Interviewer: The target is a helix-turn-helix transcriptional regulator from Arsenicicoccus: MTTDDTPDRITRIVRLLSMLQRGPGRSSAELAEQLGTSRRTILREVEALRGAGVGLTTSQDRWGSILLEGPSPAADTLLALDEDEALSVAMGSALIMTDAPGLGGGTAAECFVRTARLLGPGGRARLRTRLVEGGLLPDVLAGVRDPRSDRVLHESLLTKVWAIAGARQDGQRVTFRETVGGPWRTCDPQTLIVTDRAWHLGWTGPWGEDLTARVHHLHDVHRVRWTHAVTGAWHHDLG

The starting minibinder is: MTADEYIDLARRVYDDYEAGLSDDIDIDELFDIVANILADGKKAAKNPAEYDEAQETENELHERIEELERRQ

A model of the two together, with the target as the first chain:
């Protein structure tokens, strides 16, 4: 017997949304059976999702299937992926970045890092293996070579790419050095793209200039947390 | 705010932490706070000299923060 505790509600709502995104519509009865709850609970949770702006409709078939249709402005574009789906999307994105960058390589790079963040350690290892075997890891192909450290370069590069992508997604700054032991730089990351088979970080300088750096050349890459609440004690000194 | 005012703020934040007057933050938060203040200072700079001073302050304070961290 599974637990009936209230803490399971959030988990059930996430699973409900995932099921509705992946298949044809399902009736409230089907959803209740698969999620181990009552039909009334499913209908309440569907209504809560609708109130949050998720585009859920009921079909006119005899089953009254619940469907995820149409854009949802309050929820933006929601896409729930399991690990195998995230792996496939990440691989497809890598193919665009490598073989067809003119078809949206910048968007593909963003999609790649966002979907790769959904993977656990095993999934990330599988992704890395497939990227290496397929020649889809751009900075490796750009000729950064140290025969004894190629695997380390791959792990370090993806960690830096993921940190930058996370900062861009969350509206954070990044800090880094361009040389070991060199001066720190802090920037608002504007772009993270693959061009010339290498990852590039782009940002705007203080006078509007476009600045870029190859990500695999950067050291000590770190995403800067939002700390505005901590500086509140000094706020009135800011003018 | 001016670039100089941001520089002064970053130095004061660092000095307060070093003096033990900042009970509610840790050293990693201090690093991030200094980075954000001086990123704003560099945006406020009206010429290369002001920009360079803000950048040098960031490097100085971050090196001091790393030194504090190594002693812990």
């Amino acid at each position: 017997m599974t637990t009936d505790d209230t803490p399971d509600r959030i988990t059930r709502i996430v699973r409900l949304l995932s099921m509705l995104q992946r298949g044809p519509g399902r009736s409230s009865a089907e959803l209740a059976e698969q999620l181990g709850t009552s039909r009334r609970t499913i209908l309440r949770e569907v209504e809560a999702l609708r109130g949050a702006g998720v585009g859920l409709t009921t079909s006119q078939d005899r089953w009254g299937s619940i469907l995820l249709e149409g854009p949802s402005p309050a929820a933006d574009t929601l896409l729930a992926l399991d690990e195998d789906e995230a792996l496939s999307v990440a691989m497809g994105s890598a193919l665009i970045m490598t073989d067809a960058p003119g078809l949206g390589g910048g968007t593909a790079a963003e999609c790649f890092v966002r979907t790769a963040r959904l993977l656990g350690p095993g999934g990330r290892a599988r992704l890395r293996t497939r990227l290496v075997e397929g020649g889809l890891l751009p900075d490796v192909l750009a000729g950064v070579r140290d025969p004894r450290s190629d695997r380390v370069l791959h792990e370090s590069l993806l960690t830096k790419v993921w940190a930058i992508a996370g900062a861009r997604q969350d509206g954070q700054r990044v800090t880094f050095r361009e040389t070991v032991g060199g001066p720190w730089r802090t920037c608002d990351p504007q772009t993270l793209i693959v061009t010339d088979r290498a990852w590039h970080l782009g940002w705007t300088g203080p006078w509007g200039e476009d600045l870029t750096a190859r990500v695999h050349h950067l050291h000590d890459v770190h995403r800067v947390r939002w700390t505005h609440a901590v500086t509140g004690a000094w706020h009135h000194d800011l003018g | 705010m001016t670039a100089d005012e941001y520089i002064d703020l970053a130095r004061r934040v660092y000095d307060d932490y070093e003096a033990g007057l900042s009970d509610d933050i840790d050293i990693d938060e201090l690093f991030d706070i200094v980075a954000n203040i001086l990123a704003d200072g560099k945006k406020a700079a009206k010429n290369p000299a002001e920009y360079d001073e803000a950048q040098e302050t960031e490097n100085e304070l971050h090196e001091r923060i790393e030194e504090l961290e190594r002693r812990q």

Every structure and change in binding here comes from prediction, not measurement.

The first design has L to F at position 9 and A to N at position 35. The binder's L9 rests against the target's W234 and L238, and its A35 against the target's V224. Do these edits affect binding at all?

Designer: Yes, they greatly weaken predicted binding, leaving no reliable pose. Polar asparagine may suit the target's valine poorly, but either edit could be responsible.

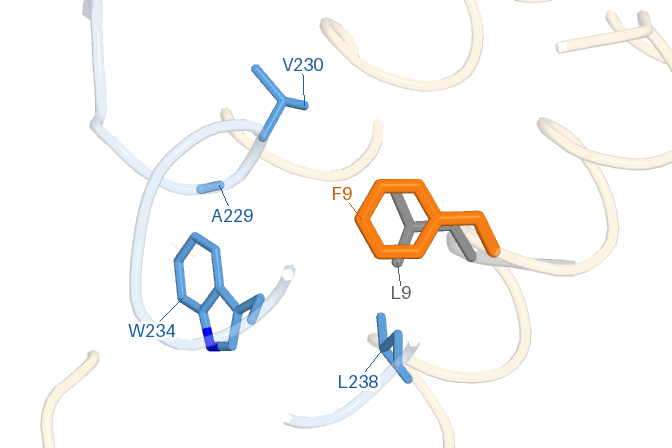
L to F at position 9 beside target W234 and L238, with the old side chain gray, the new orange and target residues blue. Each close-up shows one of several predicted models, with close polar atoms joined by dashes; the text goes by what most predictions agree on, which may be fewer bonds.

Interviewer: Next, L to F at position 9 comes with M to F at position 1 and D to E at position 16, both lacking steady contacts. Stronger or weaker?

Designer: Neither, it's predicted on par with the start, which stays. F1 meets target H235, as does F9, which keeps leucine's partners too. Phenylalanine seems tolerated, pointing suspicion at the earlier N35.

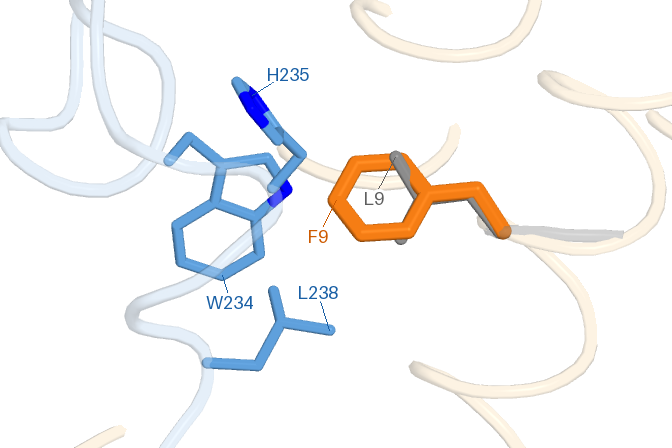
L to F at position 9 near target W234, H235 and L238, with the old binder overlaid on the new pose.

Interviewer: Take N to G at position 36, Y to E at position 51 and E to G at position 66. N36 hydrogen-bonds to target R173 and R225's backbone, Y51 touches target P206 and W207, and E66 meets target R177 and W184. Does this bind less well?

Designer: Yes, far less well in the prediction, with no convincing placement. Stripping contacts from two helices while adding flexible glycines probably costs too much.

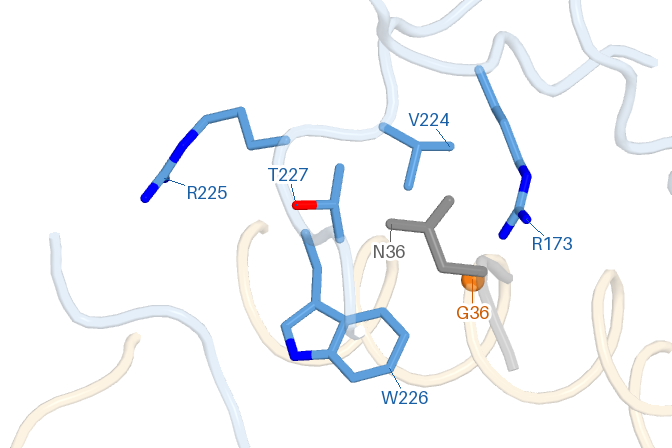
N to G at position 36, with target R173 and R225.

Interviewer: What about D to Y at position 16, N to Q at position 36 and K to Q at position 46, a loop residue grazing target W207? Any effect?

Designer: Yes, modelled binding falls sharply and the pose is uncertain. Glutamine may be too long for N36's hydrogen bonds, though that edit isn't isolated.

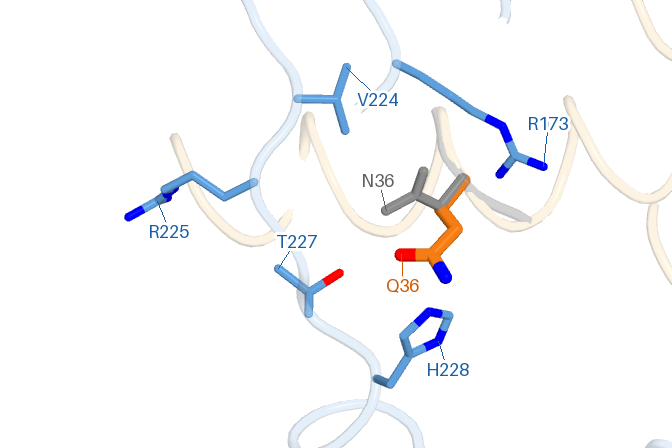
N to Q at position 36, overlaid on the earlier pose near target R173 and R225.

Interviewer: Now M to T at position 1, and A to Y at position 39, where the second helix touches target R173. Stronger or weaker?

Designer: Weaker, by prediction. T1 hydrogen-bonds to target L238's backbone and Y39 to target D188, but binder K43 loses its salt bridge to D188. The ring may displace more than it contributes.

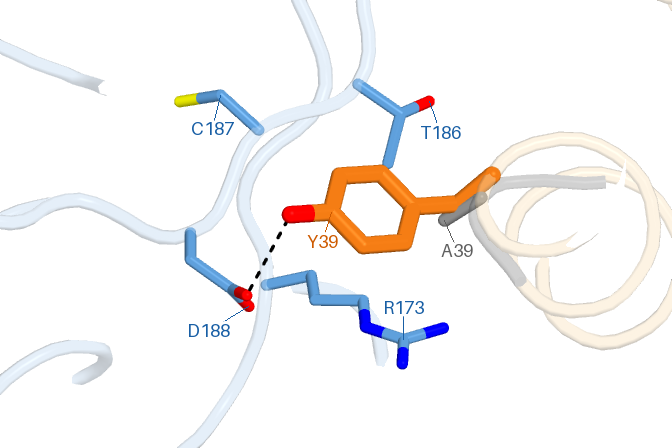
A to Y at position 39, with target R173, T186, C187 and D188.

Interviewer: Consider E to D at position 29, I to Y at position 33 and N to W at position 36. E29 skims target R225, and I33 lies against target T227. Does this bind less well?

Designer: Yes, predicted binding is far poorer, without a dependable pose. Two large rings may crowd the second helix away from the target's strand.

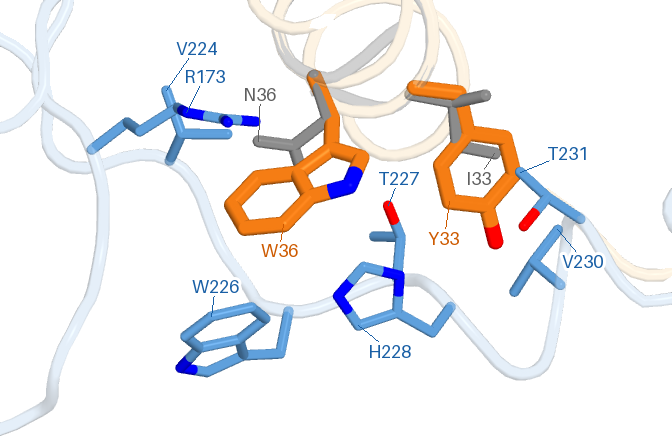
N to W at position 36 and I to Y at position 33, overlaid on the earlier pose near target R173 and T227.

Interviewer: Next are R to Y at position 12, D to H at position 16 and N to W at position 59. Only N59 has steady partners, target P183 and W184's backbone. Does binding change?

Designer: Yes, it's computed to weaken greatly, and no clear pose emerges. Tryptophan probably cannot reproduce asparagine's short-range backbone bond, although the other edits may contribute.

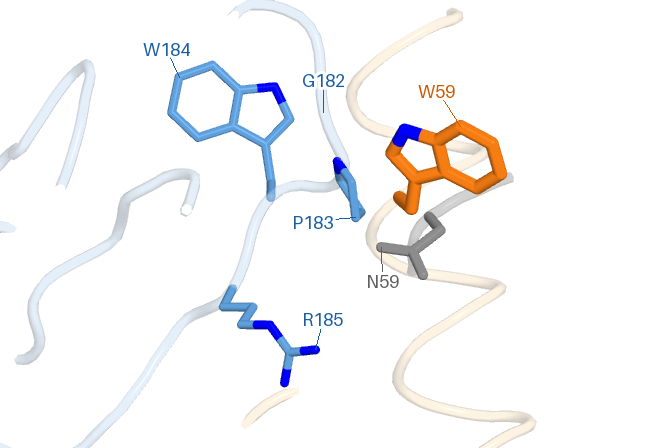
N to W at position 59, with target P183 and W184.

Interviewer: And Y to F at position 6, off the interface, with E to A at position 66, which salt-bridges to target R177? Stronger or weaker?

Designer: Neither, the prediction is about level, so the start stays. Neither new residue holds a contact, suggesting that this salt bridge is dispensable.

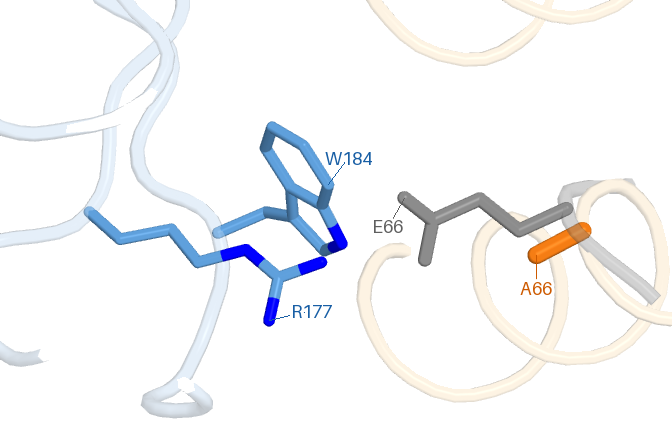
E to A at position 66, with target R177 and W184.

Interviewer: Then R to D at position 12, and N to L at position 47, a loop residue brushing target W207. Does this bind less well?

Designer: Yes, far less well as modelled, with no trustworthy pose. The old contacts don't explain it.

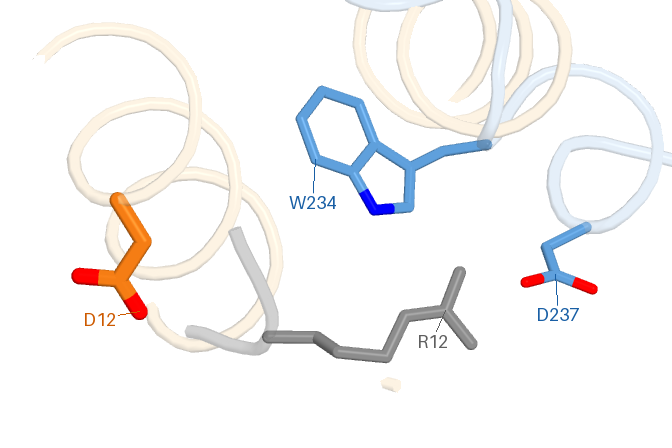
R to D at position 12, overlaid on the earlier pose near target W234 and D237.

Interviewer: Take E to Q at position 29, on the fringe of target R225, and E to D at position 63, which has no steady partner. Do they do anything?

Designer: Yes, they strengthen predicted binding, and both enter the running best. Q29 lies against target W226, and D63 hydrogen-bonds to target W184. Binder D32 trades its salt bridge with target R225 for a bond to W226's backbone. Engaging these tryptophans may help, though the edits can't be separated.

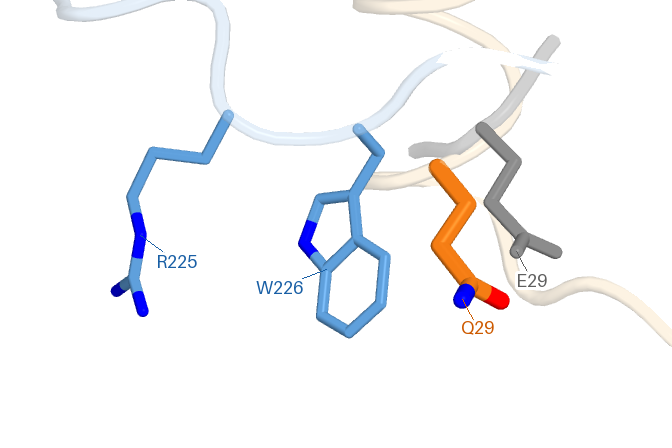
E to Q at position 29, with target R225 and W226.

Interviewer: Now Q to W at position 29, F to T at position 31 and D to Y at position 32. F31 nestles among target T175, W184 and H222, while D32 bonds to target H222 and the backbone of R225 and W226. Stronger or weaker?

Designer: Much weaker in the prediction, with the placement unresolved. The design probably sacrifices aromatic packing and a compact hydrogen-bond network together.

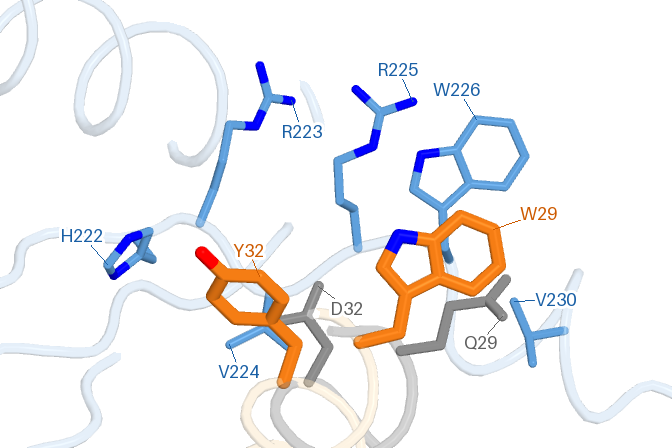
D to Y at position 32 and Q to W at position 29, with target H222, R225 and W226.

Interviewer: The third helix gets Q to F at position 55, E to Q at position 58 and E to A at position 69. Q55 bonds to target W184's backbone, E58 to target T186, and E69 has no steady contact. Does this bind less well?

Designer: No, it's predicted to bind better, and all three carry forward. F55 covers target P183 and R185, while Q58 keeps the T186 bond. Proline and arginine both offer surfaces that suit an aromatic ring, a plausible but unisolated cause.

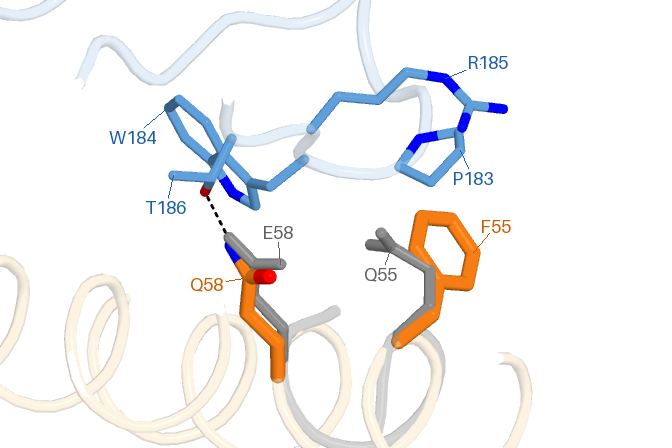
Q to F at position 55 and E to Q at position 58, with target P183, R185 and T186.

Interviewer: Next, I to V at position 33, A to F at position 39 and H to R at position 62. I33 now touches target W226, H228 and W234, A39 target R173 and T186, and H62 target W184. Any effect?

Designer: Yes, a large predicted weakening. V33 no longer reaches W226, and although R62 stays against W184, binder F31 leaves it. F39 reaches target D188 and binder K43 loses its salt bridge, as with tyrosine, so bulk here looks unfavorable.

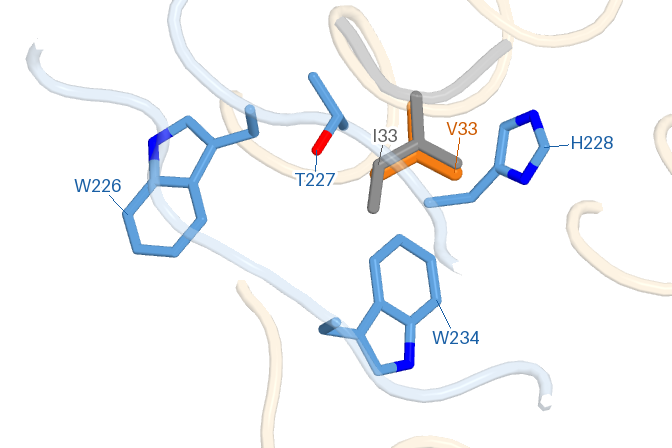
I to V at position 33, with target W226, H228 and W234.

Interviewer: What about K to Q at position 42, lightly touching target T186 and P206, with H to L at position 62, against target W184? Stronger or weaker?

Designer: Stronger, as computed, making this the running best. Q42 has no steady contact, while L62 stays on W184. Binder Q58 gains a bond to W184's backbone, and binder D63 engages target R177 and W184. Nonpolar leucine may fit the indole ring better and let its neighbors settle.

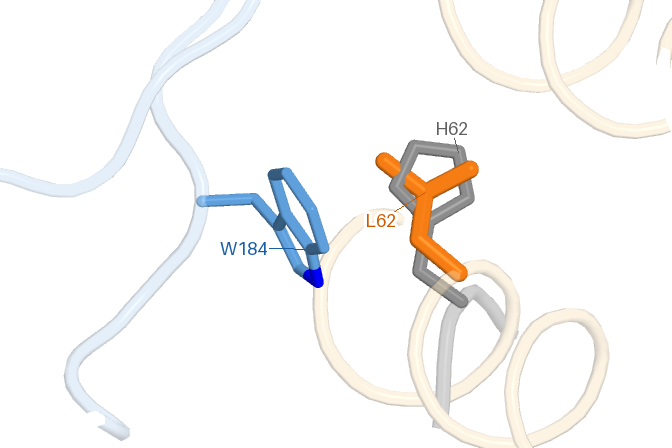
H to L at position 62, with target W184.

Interviewer: Then E to Q at position 50, without a steady partner, and E to Q at position 66, beside target R177 and W184. Does this bind less well?

Designer: No, about as well by prediction, and neither is kept. Q66 still touches W184 and hydrogen-bonds to R177, so its charge again seems optional.

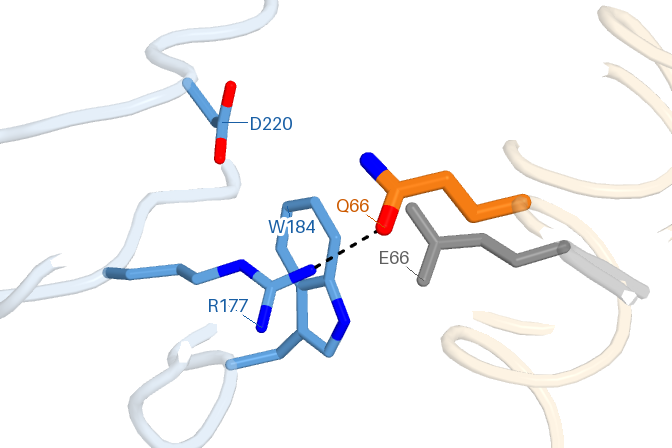
E to Q at position 66, with target R177 and W184.

Interviewer: Consider I to L at position 37, D to Y at position 40 and L to K at position 62. I37 touches target H228, D40 salt-bridges to target R173, and L62 covers target W184. Does binding change?

Designer: Yes, the modelled loss is large. L37 loses contact, Y40 merely leans on R173, and binder N36 loses its backbone bond there. K62 adds bonds to target T175 and T186, but these apparently can't offset the losses, and partly burying its charge may also cost.

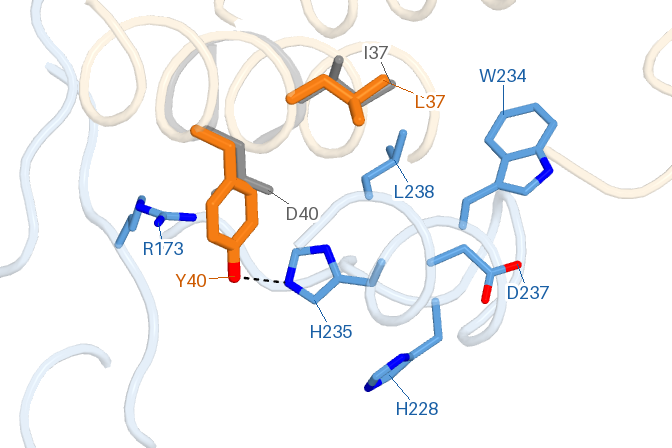
D to Y at position 40 and I to L at position 37, with target R173 and H228.

Interviewer: Now D to A at position 32, I to L at position 37 and N to E at position 59. D32 grips the target strand around R225, and N59 sits on target P183 and W184. Stronger or weaker?

Designer: Far weaker in the prediction, and the binder shifts. E59 keeps asparagine's contacts, but L37 disengages and A32 only touches target W226. Losing D32's hydrogen bonds is the likeliest cause.

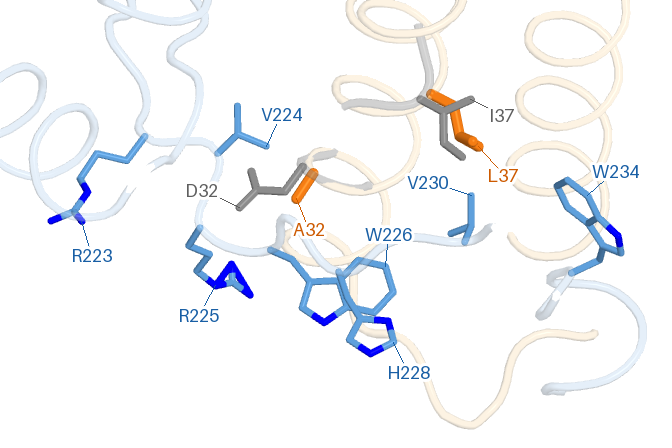
D to A at position 32 and I to L at position 37, with target R225, W226 and H228.

Interviewer: Take I to T at position 37, against target H228, and K to R at position 46, grazing target W207. Do they do anything?

Designer: Not really, they're predicted to be neutral, so the running best stands. T37 touches target W234 instead, R46 remains marginal, and binder N36 loses a bond to target W226's backbone. Isoleucine seems replaceable here.

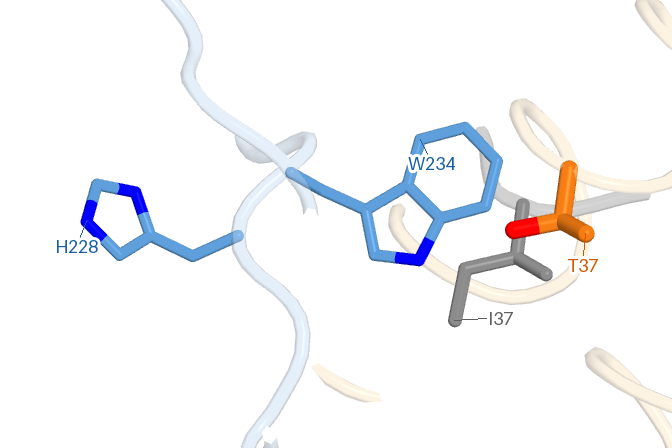
I to T at position 37, with target H228 and W234.

Interviewer: Which design is best overall?

Designer: The one carrying Q29, Q42, F55, Q58, L62, D63 and A69. It has a confidently modelled interface and is predicted to bind far better than the start: MTADEYIDLARRVYDDYEAGLSDDIDIDQLFDIVANILADGQKAAKNPAEYDEAFETQNELLDRIEELARRQ

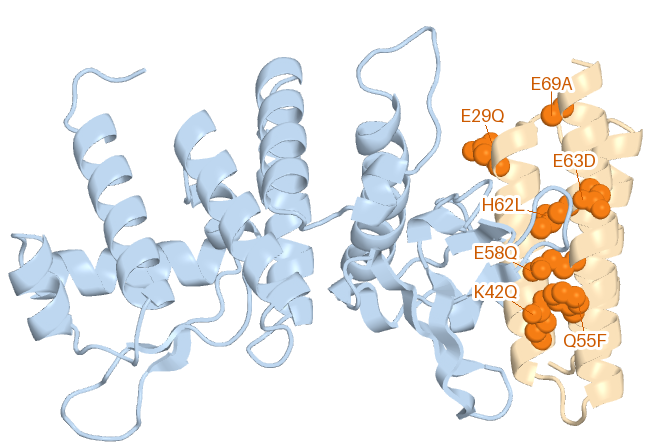
The final complex, with the target pale blue, the binder pale orange and changed side chains as orange spheres.

Interviewer: So what does this target want from a binder?

Designer: The predictions favor two helices that hydrogen-bond to the target's strands and cover its tryptophans. On the binder's second helix, that means short polar D32 and N36 for the backbone around target R225, acidic D40 for target R173, and small A39, with Q29, F31 and I33 supplying packing. On the third, they favor aromatic F55 over target P183, nonpolar L62 on target W184, and polar Q58, N59 and D63 bonding nearby, while position 66 is forgiving.

They disfavor rings at binder positions 39 and 40, and every design replacing D32 or N36. Positive charge at position 62 also appears only in designs predicted to be much weaker. Since the edits come in groups, each single-position preference remains an inference.